Nanobody edits against a HigA family antidote protein

A leucine in a loop of the target, a HigA family addiction module antidote protein from Acidobacteriota, marks the binding site: the starting nanobody meets it with all three of its binding loops (CDRs) and its framework. All structures and changes in binding described here come from computation, not laboratory measurement.

Target sequence: MLLEEFLKPLGLRQVDAAHRLGISVHRLNEIVLGKRGITADTALRLSRLLDTSAQCWMRLQAEWDIHRAIEPAGEPATGFRRRTRARTS

Starting nanobody: QVQLQESGGGLVQAGGSLRLSCAASGTLFNILAMGWYRQAPGKEREFVAAILGGGATNYADSVKGRFTISRDNAKNTVYLQMNSLKPEDTAVYYCAVFEWRGGLRGYRRYWGQGTQVTVSS

The two are predicted to dock like this:
Amino acid sequence: MLLEEFLKPLGLRQVDAAHRLGISVHRLNEIVLGKRGITADTALRLSRLLDTSAQCWMRLQAEWDIHRAIEPAGEPATGFRRRTRARTS
Amino acid sequence: QVQLQESGGGLVQAGGSLRLSCAASGTLFNILAMGWYRQAPGKEREFVAAILGGGATNYADSVKGRFTISRDNAKNTVYLQMNSLKPEDTAVYYCAVFEWRGGLRGYRRYWGQGTQVTVSS
């Protein structure tokens, strides 16, 4: 996960990062493990810590959610539905 | 396309001071953090200090209180002020820049070539 790959090189343990963000270590750990998504509140906290836009974190979460939905579905077979648009999933 | 150039290393007696500089050239988007790392002979590269985009700093316990990281945003330059140097601080020091250009594939990490710091007793 991007957050874990970012935190380790900076010498930040999850405890340290959680403290800097003002959230619980449990909450951060769940985000790192992929058990919890990045909420708008967390995105705002990240934006202040890193001087980024909060929108970039929400966009990243959306891309991740779509990626997970495609990959674990595991069924790439296309079904014919209507001619207007072909879709695989 | 991004190049990092470290400078300021050298030989110094224990108790002395050095200031390392790292200038980033090229086009950078969002710099999430800049940092310093070191590698002594026969050891793995270890974290020394980092400065986050929002200004917060983090230090390895072994250097806390002796080293200070700072950044000049106008020059995309990060500095490491090293005071009260000890022989165990002897290592090649590397600069790193952490860039994010957005999205899942937008994360970039850049490394400098390293500068030798030698602390004699």

Numbering is sequential along each chain, with no antibody scheme. The leucine is target L10, in a loop spanning P9 to L12. Target helices add the nonpolar F6, L49, L50, W57 and L60 and the charged E5, R20 and E63. Each candidate edits the baseline, the best nanobody so far.

(1) With G103K and L104K in CDR3, predicted affinity decreases. Binder L104 originally lies against target E63, W64 and H67, while G103 grazes target L60 and E63. Long, charged lysines may suit this partly nonpolar patch poorly, but the candidate has no reliable pose to show it. The baseline stays.

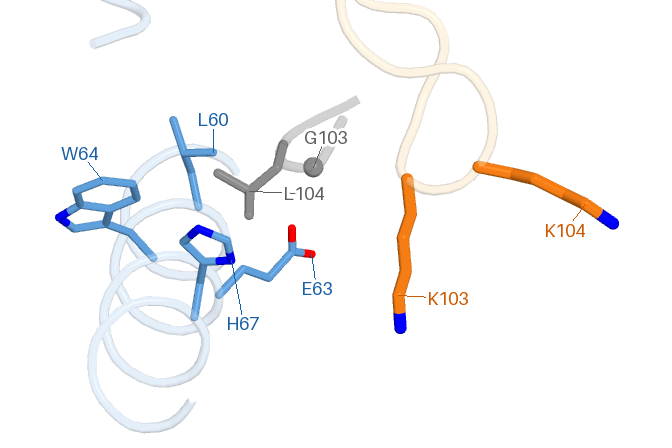
G103K and L104K, laid onto the earlier design's pose near target L60, E63, W64 and H67, with old side chains gray, new ones orange and target residues blue. Here and below, any dashes link polar atoms that lie close in one sampled model; the discussion ignores those that don't recur across predictions.

(2) F98H, in CDR3, is expected to help. The phenylalanine rests on target P9 and L10, whereas the smaller, more polar histidine keeps only L10. Elsewhere, binder N30 gains contact with target T52. These changes do not clearly explain the gain. H98 enters the baseline.

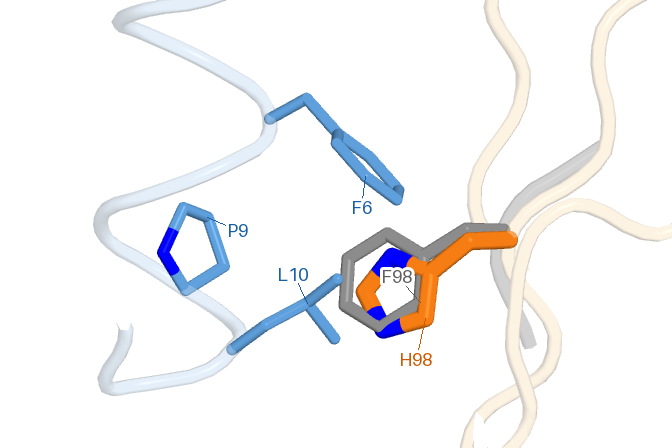
F98H beside target F6, P9 and L10.

(3) Pairing L32F in CDR1 with L104I in CDR3 increases predicted affinity. Binder F32 keeps target F6 and L50 and also reaches L10, while I104 keeps its backbone hydrogen bond to target E63 but loses H67. Nearby packing rearranges, and the new contact with target T52 disappears. The larger ring plausibly fills the nonpolar space better, though this candidate does not separate the edits. Both carry forward.

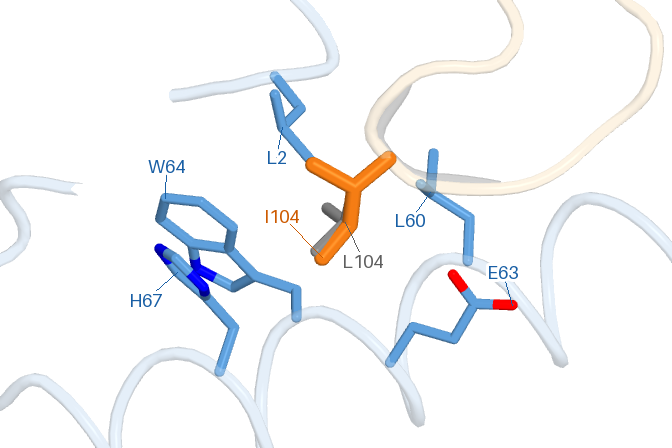
L104I with target L2, L60, E63, W64 and H67.

(4) For F32I, the predicted effect is negative. Isoleucine still meets target F6 and L50 but misses L10, suggesting that this position needs reach as well as a nonpolar surface. The baseline keeps F32.

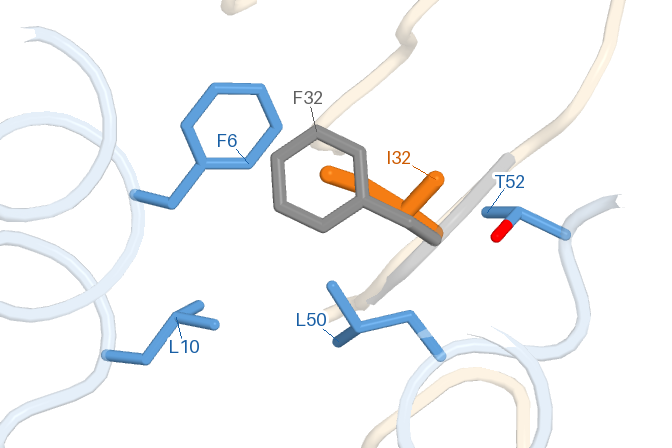
F32I among target F6, L10, L50 and T52.

(5) Together, the CDR3 edits W100F, I104L and Y107L increase predicted affinity. Binder F100 covers target F6, C56, W57 and L60 as the tryptophan does, and L104 has the same partners as the isoleucine. Where binder Y107 only skims target E5 and P9, L107 settles against E5 and F6, and binder R109 gains a hydrogen bond to the E5 backbone. A closer fit there may contribute, but no edit is isolated. All three join the baseline.

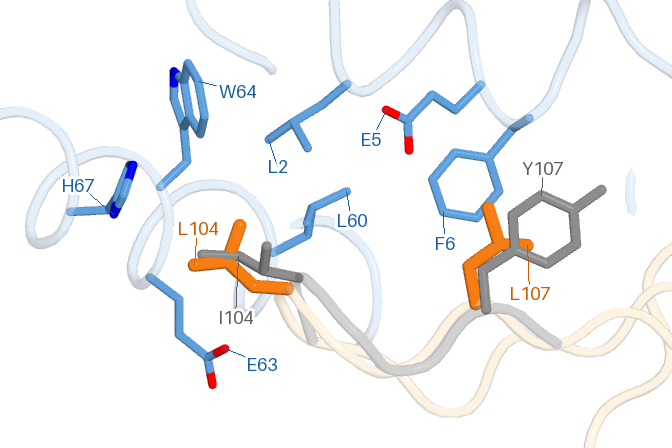
I104L and Y107L with target E5, F6, L60, E63 and W64.

(6) The combination of A56G in CDR2 with G103S and L107Y in CDR3 is expected to hurt. Binder positions 56 and 103 remain in marginal contact. Y107 hydrogen-bonds to the backbone of target E5, but binder R109 loses its own bond there, and L104 trades target L60 for H67. Binder F100 also gains target T52, so new contacts alone do not assure improvement. The cause is unresolved, and none of the edits is kept.

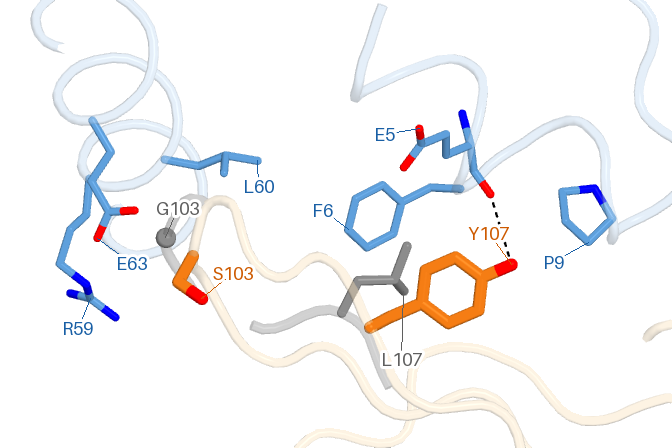
L107Y and G103S with target E5, F6, P9, R59, L60 and E63.

(7) T57S, in CDR2, leaves predicted affinity essentially unchanged. Both residues hydrogen-bond to target R20 through their backbone, which probably makes threonine's methyl group dispensable. The baseline retains T57.

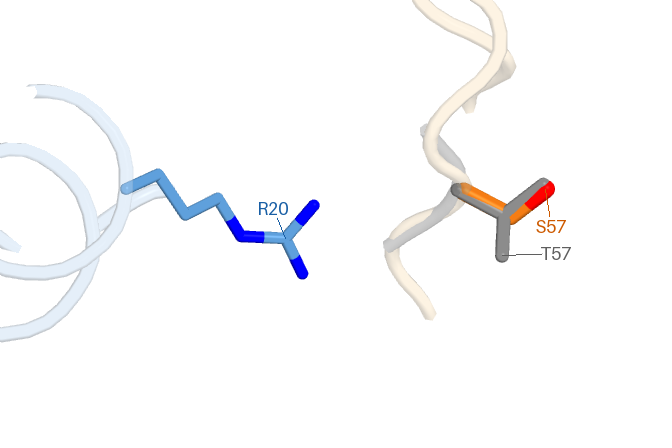
T57S next to target R20.

(8) With G103A, predicted affinity decreases sharply. Glycine only brushes the target, while alanine presses on target L60 and E63. Binder L104 then loses target L60 and its backbone hydrogen bond to E63, and binder F100 loses target W57. Even a methyl group appears to unseat CDR3, so G103 stays.

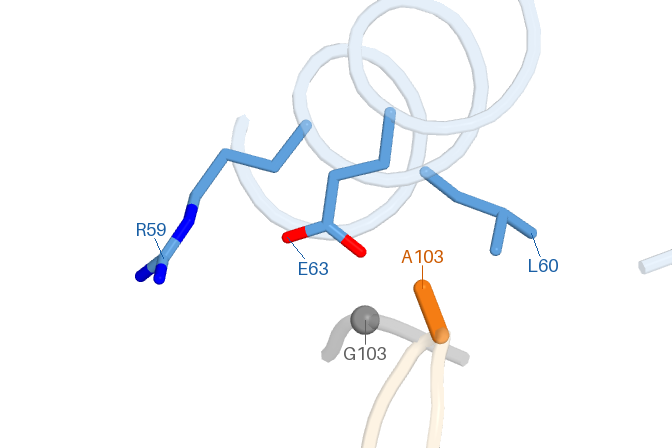
G103A beside target R59, L60 and E63.

(9) N58F in CDR2 and H98R in CDR3 have a strongly negative predicted effect. In the baseline, binder N58 hydrogen-bonds to target R20 and the backbone of L10 and G11, and binder H98 touches L10. A phenylalanine side chain cannot make those bonds, and arginine may bring charge close to the leucine. Without a dependable pose, both explanations are tentative. The candidate is dropped.

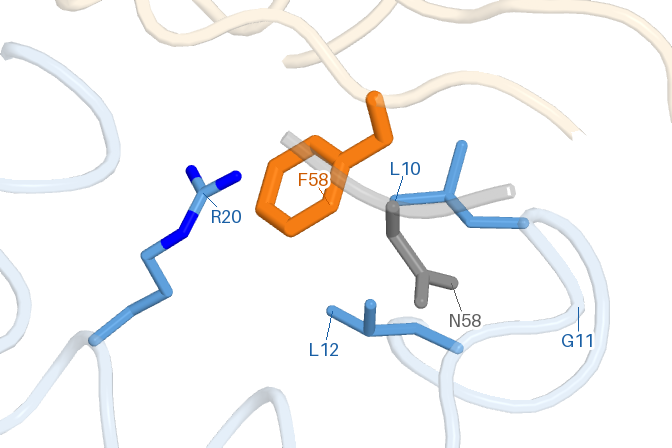
N58F with target L10, G11, L12 and R20.

(10) F100A is expected to hurt considerably. The ring spans target F6, C56, W57 and L60, whereas alanine scarcely reaches C56. Binder L107 and R109 also lose their hold on target E5, suggesting that the ring both covers a hydrophobic patch and supports the rest of CDR3. F100 remains.

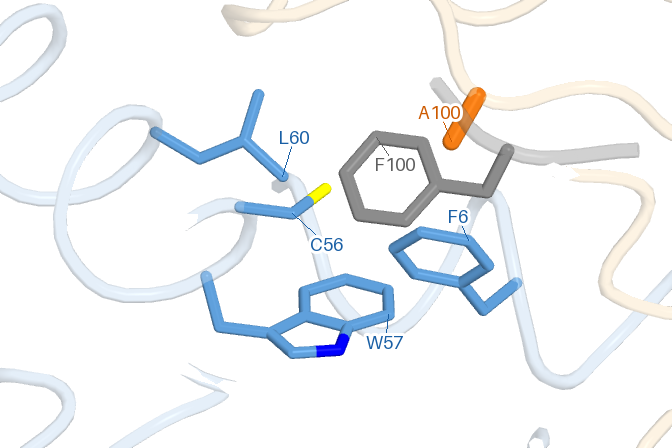
F100A among target F6, C56, W57 and L60.

(11) Predicted affinity decreases greatly with F32L. Like isoleucine, leucine retains target F6 and L50 but not L10. Binder A50 also loses L10, and binder L104 moves from target L60 to H67. This isolated reversal supports a role for the ring in the gain of candidate 3, and F32 is retained.

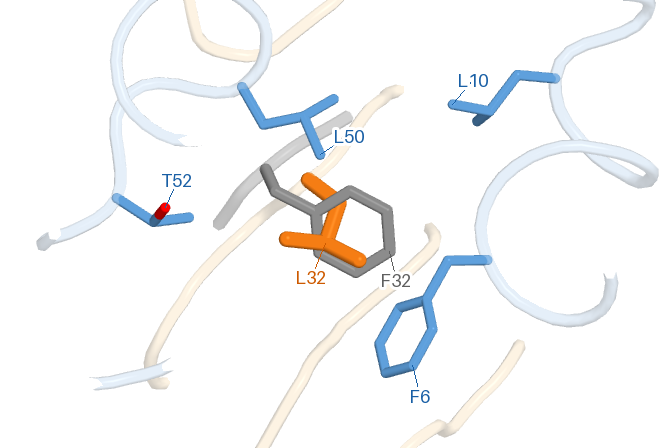
F32L with target F6, L10, L50 and T52.

(12) When F32L accompanies the CDR2 edits A56I and N58L, the predicted effect is strongly negative. The edits remove the ring that reaches target L10, add bulk near target R20 and L49, and replace the amide that bonds to the target loop. The candidate cannot be placed with confidence, so each edit's share is unknown. The baseline holds.

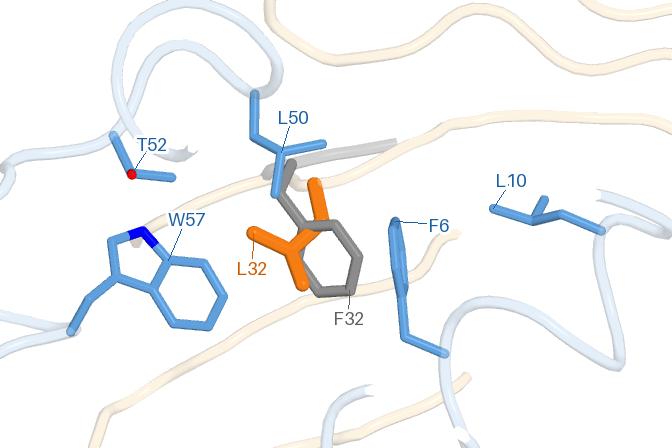
F32L near target F6, L10, L50, T52 and W57.

(13) G54I and N58Q in CDR2, with L104P in CDR3, decrease predicted affinity steeply. Binder G54 normally forms a backbone-to-backbone hydrogen bond with target L49, which a branched residue may strain. Glutamine extends the amide beyond the reach of N58, and proline constrains a backbone that bonds to target E63. The pose is too uncertain to distinguish these possible causes, and the edits are discarded.

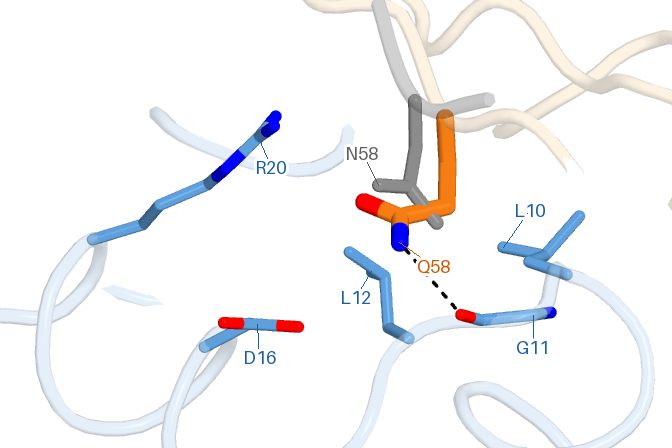
N58Q with target L10, G11, L12, D16 and R20.

(14) L104I with R109P is expected to hurt substantially. Binder I104 keeps the bond to target E63 but exchanges L60 and W64 for H67. Proline gives up the arginine's bond to target E5 and contact with P9, and binder H98 loses target L10. Since I104 also occurs in the improved candidate 3, proline is the likelier cause, though it is not tested alone. Neither edit is adopted.

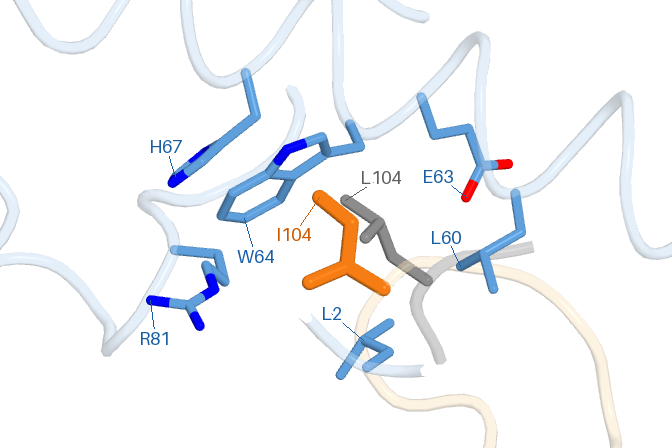
L104I beside target L60, E63, W64 and H67.

(15) The predicted effect of G103P is strongly negative. Proline leans on target L60, which glycine only grazes, and the losses match those with alanine: binder F100 leaves target W57, and binder L104 loses target L60 and the bond to E63. This turn seems to need glycine's small size or backbone freedom. The baseline is unchanged.

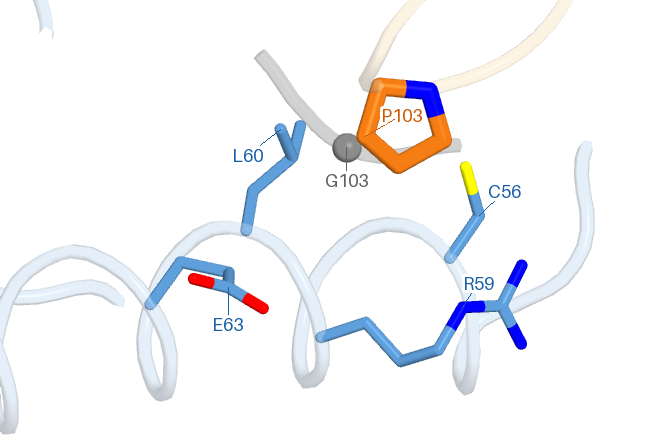
G103P with target C56, R59, L60 and E63.

(16) N58H brings a large decrease in predicted affinity. Histidine touches target L10 but lacks the asparagine's hydrogen bonds to target L10, G11 and R20. The nanobody shifts, gaining contacts with target D51 and T52, while binder F32 and A33 leave L10 and binder Y37 loses its bond to the target P9 backbone. Asparagine probably helps align the whole interface, and it stays.

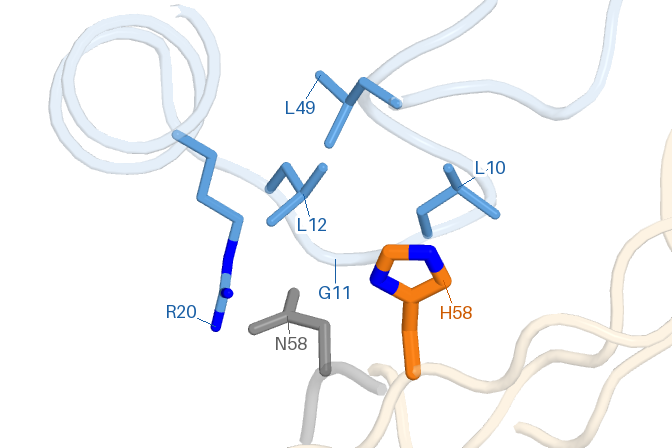
N58H with target L10, G11, L12, R20 and L49.

The best design is candidate 5, whose predicted affinity is far above that of the start and whose interface is modelled with confidence. It carries L32F, F98H, W100F and Y107L, with position 104 back to leucine.

Final nanobody: QVQLQESGGGLVQAGGSLRLSCAASGTLFNIFAMGWYRQAPGKEREFVAAILGGGATNYADSVKGRFTISRDNAKNTVYLQMNSLKPEDTAVYYCAVHEFRGGLRGLRRYWGQGTQVTVSS

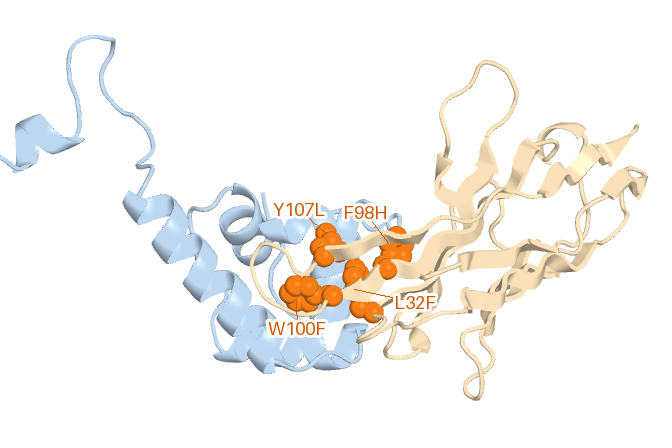
The final complex, with the target pale blue, the binder pale orange and side chains that differ from the start as orange spheres.

The predictions favor a binder that surrounds target L10 and covers the neighboring nonpolar helix surfaces. At binder position 32, phenylalanine bridges target F6, L10 and L50, and fares better than leucine or isoleucine. Position 100 favors an aromatic ring over target F6, C56, W57 and L60. Binder N58 supplies a compact amide for the target's loop backbone and R20, while G103 appears to let L104 sit against the helix and bond to target E63. Histidine is preferred to phenylalanine at 98. Binder L107 and R109 engage target E5, although their support, like that for L104, comes only from combined edits. Position 57 accepts threonine or serine.

The clearest things to avoid in the binder, by these predictions, are removing the ring at 32 or 100, adding a side chain at 103 and replacing N58. Less certainly, they also disfavor lysine at 104 and proline at 104 or 109.